Client: A phenylalanine on one of the target's helices sits in the middle of this site. The target is a ribosomal protein L7Ae/L30e/S12e/Gadd45 domain-containing protein from Bacillota, and the design is a 68-residue minibinder.

Target sequence: MIISVKESNRINTLVGFSIKSRQVLIGSDAILNGKNSSAIGVILIDKNLSYNTQKKLNKLETKNCRLWILSNWEDLKVIKKGVKVISILKGNLCDAIIKTFLEEEYAGSKNDK

Starting binder: DIKEFFEDVRELMEEIAKSDNPEIQEILRELAEIADKYDSDESFDYESPEPNRAVDLIARYFIILSDQ

Backbone model:
Amino acid sequence: MIISVKESNRINTLVGFSIKSRQVLIGSDAILNGKNSSAIGVILIDKNLSYNTQKKLNKLETKNCRLWILSNWEDLKVIKKGVKVISILKGNLCDAIIKTFLEEEYAGSKNDK
Amino acid sequence: DIKEFFEDVRELMEEIAKSDNPEIQEILRELAEIADKYDSDESFDYESPEPNRAVDLIARYFIILSDQ
């Protein structure tokens, strides 16, 4: 699913704490070749990541592992240059990240009918 | 780096302190206790329970904001 970061301060704060508390896998190699793919709760992908790598990562998407392609990856300021994919391990920070993104999607597109 | 983690915690505490929500004020109190322990000793690593508790508190804060 393609999505944008609109609450960039909140998302950067949450992702930053996830990185600093070591609750992430950084880079496609760690995510695809890691032993704990079932521990991943969300995968965030730069839209400019190679199509073949995105295709491999799409195989990891399940009901319990969300996969989002970000149109505005550069707004994730806490991520080092050159990194085009990060995953957040299941946990309270992951839940907060997912909820923040879904809140933004809901608020931006919801019409009451 | 654990030092940078607690620097970011202190920055977030300044924003949290603006809320009059009692659940958020409880989160602030617990974060302050953890940050004060780190300032006094700097002995924590990521295997210590205090950074893990701080992570849980931070996540709860943002979940409360989303539920408003």

How do they meet?

Consultant: Every structure and outcome here is computed, with no experimental confirmation. That residue is target Phe17, surrounded by Phe5, Asp8, Val9 and Leu12 from the binder's first helix and Ile58 from its third. The third helix also runs past target Asn92, Leu93, Ala96, Lys99 and Glu103. Each variant carries a binder mutation and is compared with the current lead, initially the starting design.

Client: Is binding better after Ala59→Arg, or not?

Consultant: It's predicted to be far worse. Binder Ala59, on the third helix, rests against target Asn92 and Leu93. With arginine, no reliable bound arrangement emerges. A long, charged side chain probably cannot fit where a methyl group sat.

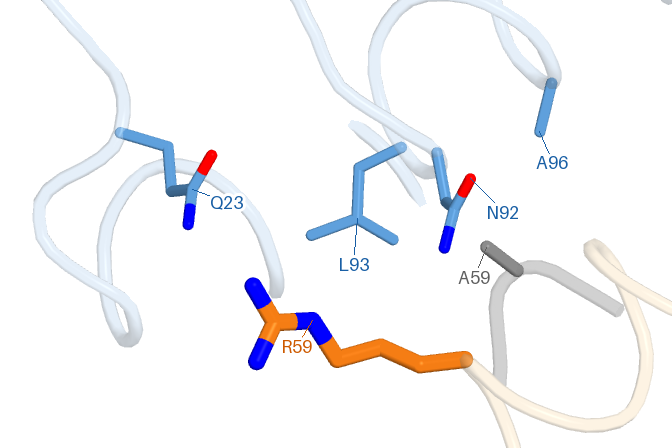
Ala59→Arg, with the old side chain in gray, the new one in orange, and target Gln23, Asn92, Leu93 and Ala96 in blue. Each close-up shows one of several predicted models, with close polar atoms joined by dashes; a bond that most other predictions lack is treated as absent in the text.

Client: Is Val9→Lys harmful or helpful?

Consultant: Very harmful, the prediction suggests. Binder Val9 lies against target Phe17, while the lysine variant cannot be placed with confidence. Burying a charge beside that ring is the likely cost.

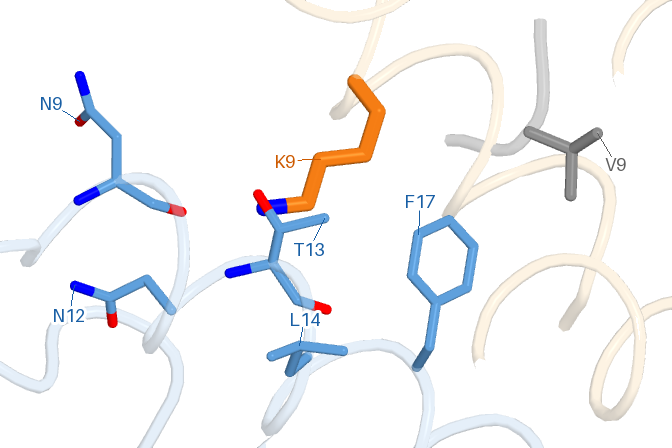
Val9→Lys, laid onto the earlier design's pose, near target Thr13, Leu14 and Phe17.

Client: How would you rate Glu4→Asp?

Consultant: Most likely neutral, as modelled. Either acidic residue at this first-helix position touches target Lys20, so the shorter reach seems sufficient.

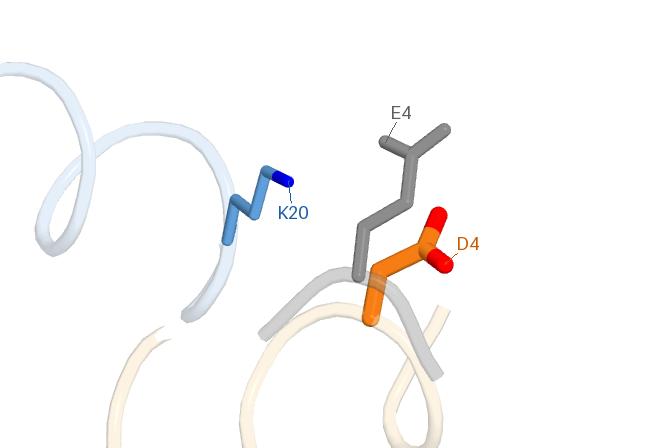
Glu4→Asp beside target Lys20.

Client: If the binder carried Glu23→Lys, would binding get stronger?

Consultant: No, predicted binding stays about the same. Neither residue at this second-helix position keeps in touch with the target, which may be why reversing the charge matters little. Binder Glu4 loses contact with target Lys20 at no evident cost.

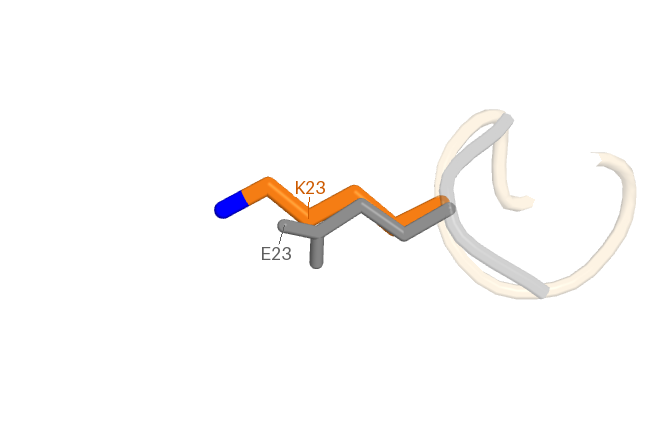
Glu23→Lys, with no target residue close enough to draw.

Client: Is Ala59→Val an upgrade?

Consultant: No, a predicted downgrade. Alanine's fit against target Asn92 and Leu93 gives way to an uncertain binding arrangement. Since uncharged valine also suffers, limited room looks like the problem it shares with arginine.

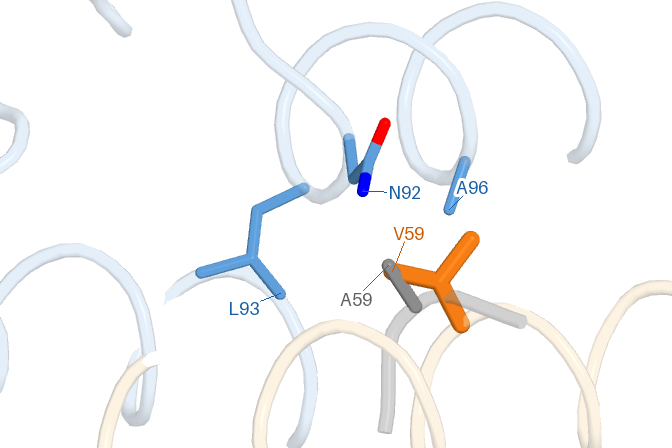
Ala59→Val near target Asn92, Leu93 and Ala96.

Client: Is binding better after Ile63→Val, or not?

Consultant: Not better; it's essentially unchanged in the prediction. On the binder's third helix, valine keeps isoleucine's contact with target Ala96 and adds Lys99, while binder Glu4 slips off target Lys20. The smaller side chain appears adequate.

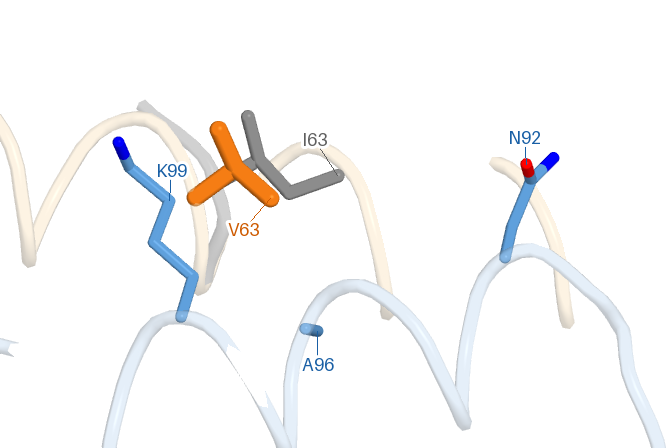
Ile63→Val near target Asn92, Ala96 and Lys99.

Client: Is Leu12→Ile harmful or helpful?

Consultant: Neither, going by the prediction. Both isomers lay a hydrophobic surface against target Phe17. Binder Glu4 and Leu65 part from target Lys20 and Arg10, respectively, without apparent penalty.

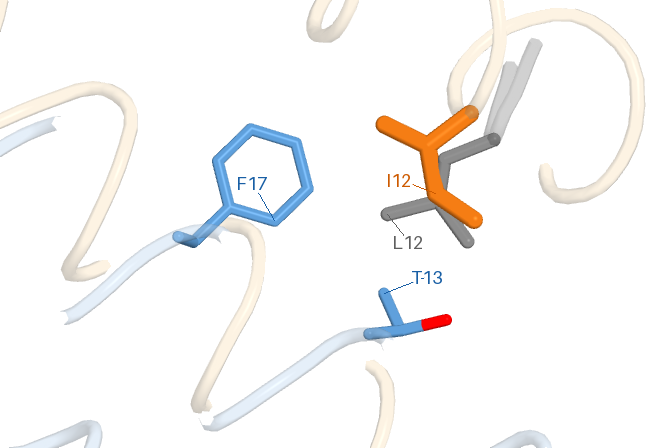
Leu12→Ile beside target Thr13 and Phe17.

Client: How would you rate Ser66→Gln?

Consultant: Most likely harmful, as computed. Near the end of the binder's third helix, serine touches target Lys99 and hydrogen-bonds to Glu103. Glutamine touches both but bonds to target Thr100 instead, and binder Leu65 leaves target Arg10. Holding a longer, flexible polar chain in place may cost more than the new bond returns.

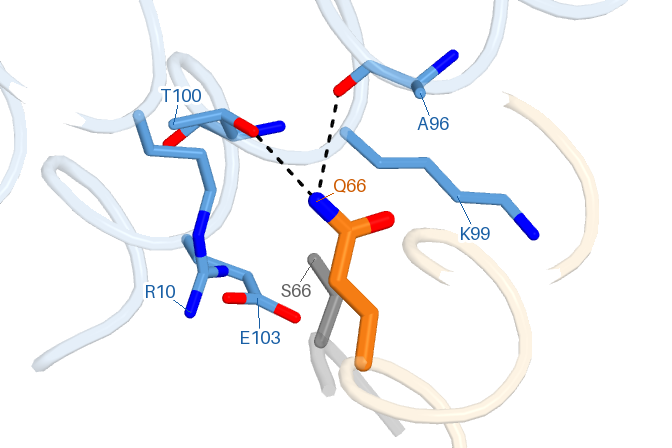
Ser66→Gln near target Lys99, Thr100 and Glu103.

Client: If the binder carried Ile63→Phe, would binding get stronger?

Consultant: No, it's expected to stay about the same. The ring keeps the contact with target Ala96 and spreads onto Asp95 and Lys99. With valine also tolerated, this position seems to accept a range of hydrophobic sizes without rewarding extra coverage.

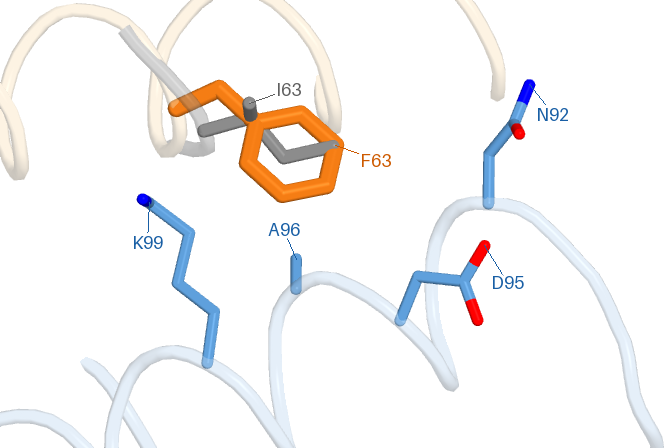
Ile63→Phe near target Asp95, Ala96 and Lys99.

Client: Is Leu12→Phe an upgrade?

Consultant: No, more of a sidegrade in the model. Phenylalanine still meets target Phe17 and also reaches Thr13, but binder Glu4 and Leu65 again lose target Lys20 and Arg10. The gains and losses may cancel, or all be minor.

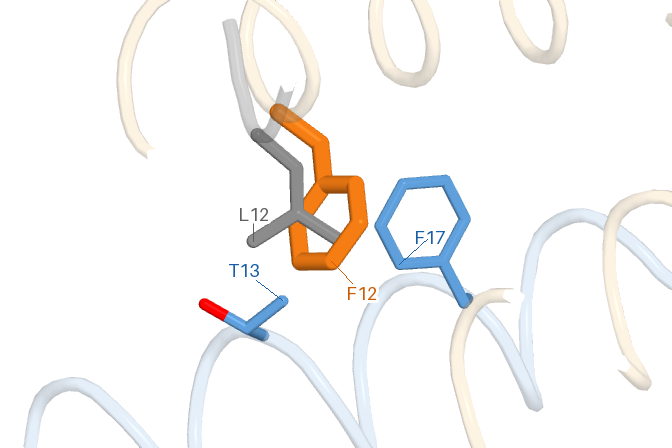
Leu12→Phe beside target Thr13 and Phe17.

Client: Is binding better after Asp8→Thr, or not?

Consultant: It's worse, by the prediction. Binder Asp8 touches target Phe17 and Lys20 and forms a salt bridge with that lysine. Threonine still touches both but has no charge to offer, which points to the lost salt bridge as the cause.

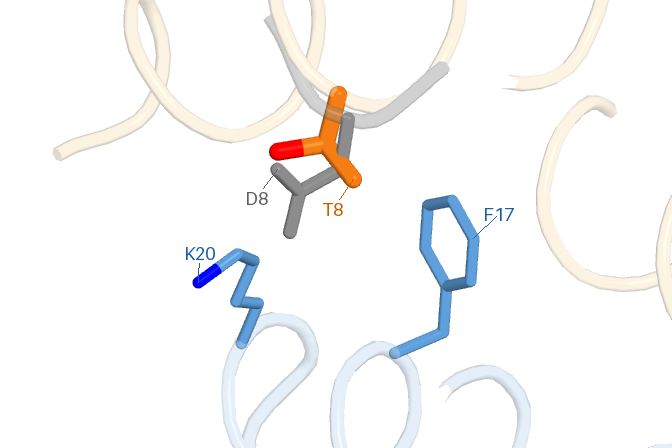
Asp8→Thr beside target Phe17 and Lys20.

Client: Is Glu4→Leu harmful or helpful?

Consultant: Apparently neither, as modelled. Glutamate leans on target Lys20, whereas leucine only grazes it. The binder's important acidic partner for that lysine therefore seems to be Asp8.

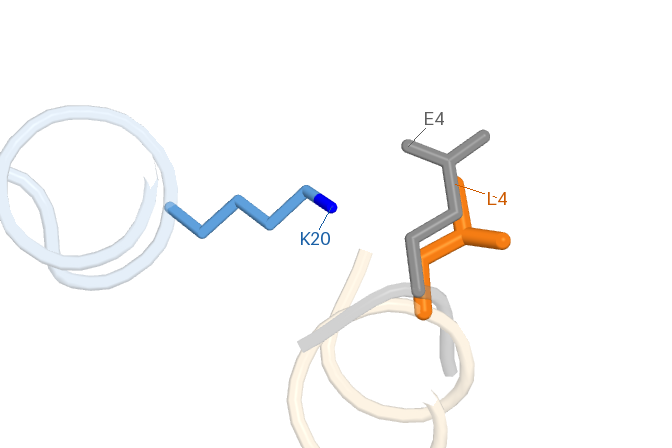
Glu4→Leu beside target Lys20.

Client: How would you rate Asp41→Asn?

Consultant: Neutral is the expectation. This second-helix position makes no lasting target contact with either side chain, so removing its charge probably leaves the interface alone. The starting design is still the current lead.

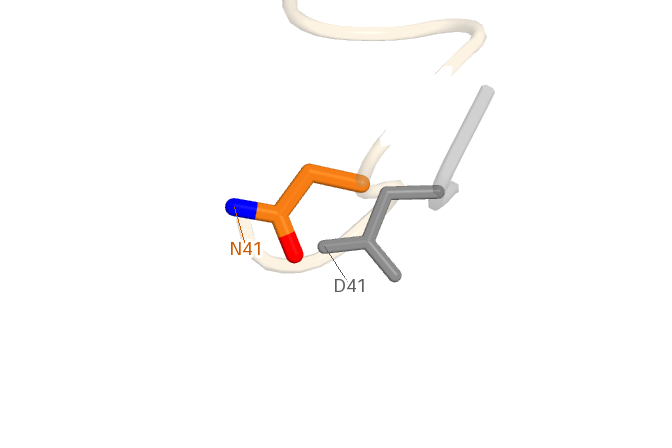
Asp41→Asn, with no target residue near enough to show.

Client: If the binder carried Ser66→Val, would binding get stronger?

Consultant: Yes, it's predicted to get stronger, and this variant becomes the current lead. Valine gives up serine's hydrogen bond to target Glu103 but nestles against Lys99, Thr100 and Glu103. Polar residues have carbon-rich portions too, and a compact nonpolar group plausibly fits those better than serine or the longer glutamine does.

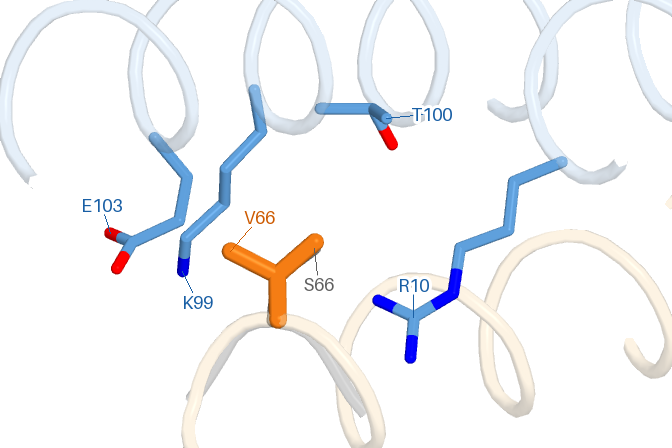
Ser66→Val near target Lys99, Thr100 and Glu103.

Client: Is Ile58→Val an upgrade?

Consultant: No, a computed sidegrade. Valine is a carbon smaller but, like isoleucine, branches next to the backbone and reaches target Phe17. That shared shape seems enough. The current lead keeps Ile58.

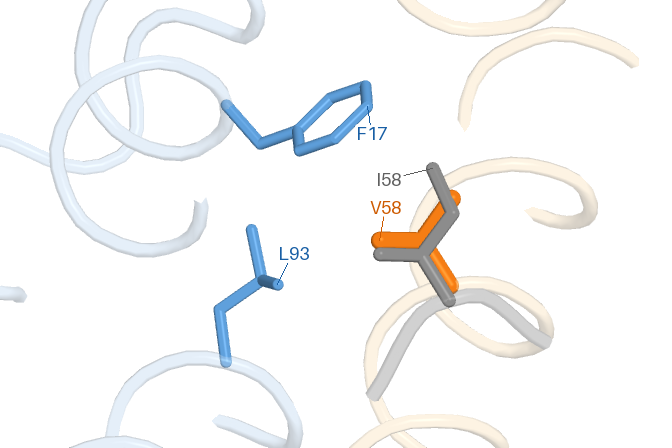
Ile58→Val near target Phe17 and Leu93.

Client: Is binding better after Asp1→Ser, or not?

Consultant: Better, yes, in the prediction, so Ser1 joins Val66 in the current lead. At the binder's amino terminus, aspartate has no persistent target contact and serine merely brushes target Lys20. Binder Tyr46 and Val66 stop resting against target Lys20 and Lys99, respectively. These contacts don't explain the gain.

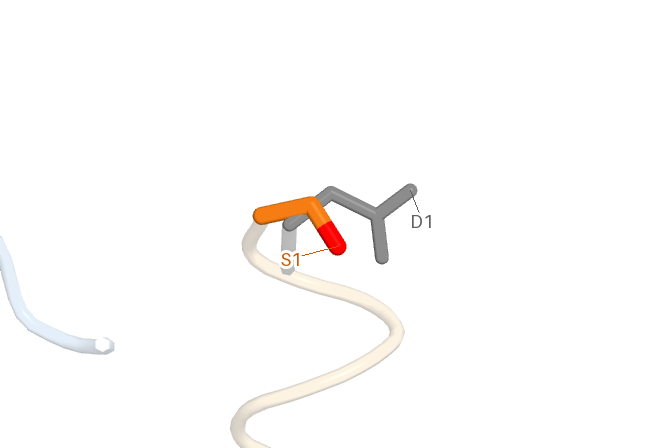
Asp1→Ser, with no target residue close enough to draw.

Client: Is Ile58→Met harmful or helpful?

Consultant: Severely harmful, according to the model. Methionine still meets target Phe17. Binder Tyr46 and Val66 recover their contacts with target Lys20 and Lys99, while binder Glu4 loses target Lys20. None of that accounts for so large a drop. Given valine's tolerance, the position may need a compact, branched side chain rather than a long, flexible one.

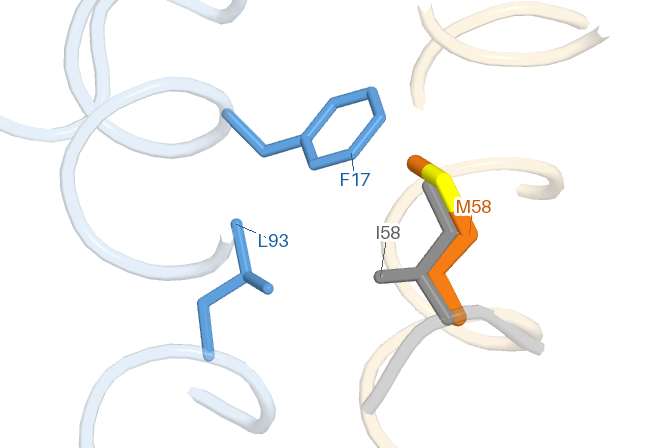
Ile58→Met near target Phe17 and Leu93.

Client: How would you rate Pro51→Phe?

Consultant: Most likely beneficial, as predicted, and it is carried into the current lead. Proline, early in the binder's third helix, has no regular contact with the target, whereas phenylalanine reaches target Ser21. Farther along, binder Val66 touches target Lys99 again, and binder Asp67 regains a salt bridge to it. The gain could come from the ring's added surface, from relieving the helix of a proline, or both.

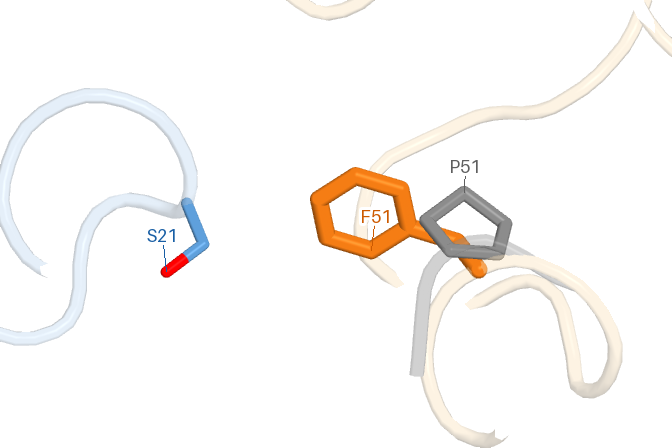
Pro51→Phe beside target Ser21.

Client: If the binder carried Val9→Ala, would binding get stronger?

Consultant: No, modelled binding stays about the same. Alanine only skims target Phe17, where valine sat firmly, and binder Asp67 loses its salt bridge to target Lys99. Lysine's earlier penalty thus probably reflects its charge or length more than the absence of valine.

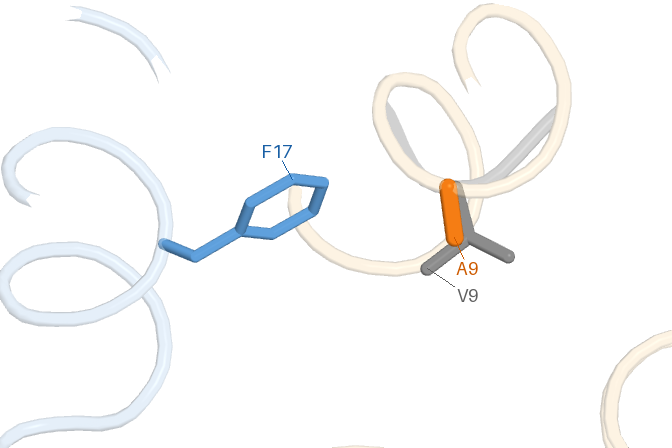
Val9→Ala beside target Phe17.

Client: Which design comes out best overall?

Consultant: The one carrying Asp1→Ser + Pro51→Phe + Ser66→Val. It is predicted to bind far better than the start, and its interface is modelled with confidence.

Final binder: SIKEFFEDVRELMEEIAKSDNPEIQEILRELAEIADKYDSDESFDYESPEFNRAVDLIARYFIILVDQ

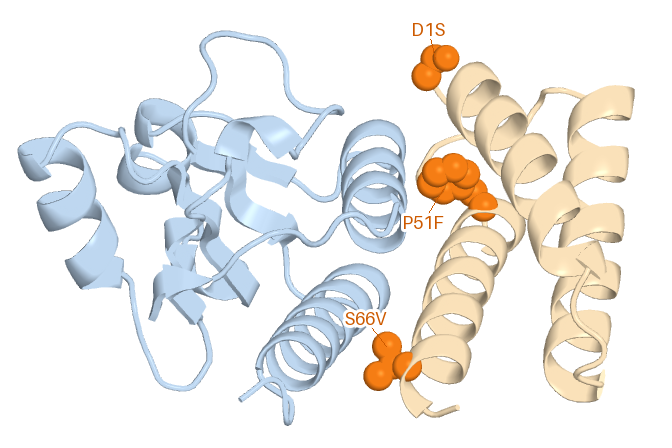
The whole final complex, with the target in pale blue, the binder in pale orange, and the side chains from Asp1→Ser + Pro51→Phe + Ser66→Val as orange spheres.

Client: So what does this target want from a binder?

Consultant: The predictions favor a hydrophobic surround for target Phe17. Binder position 58 does best with isoleucine or valine, position 9 accepts valine or alanine, and position 12 takes leucine, isoleucine or phenylalanine. They also favor aspartate at binder position 8 to pair with target Lys20, a small alanine at 59 against target Asn92 and Leu93, valine at 66 against target Lys99, Thr100 and Glu103, and phenylalanine at 51 over target Ser21. Serine is preferred to aspartate at binder position 1, for unclear reasons.

Binder Phe5 covers target Phe17, Lys20 and Ser21, and binder Phe62 covers target Arg10, Thr13 and Leu14, though no variant tests their importance. Binder positions 4, 23, 41 and 63 tolerate the mutations tried. The computed warnings are against added bulk at binder position 59, lysine at 9, methionine at 58, glutamine at 66 and losing the negative charge at 8.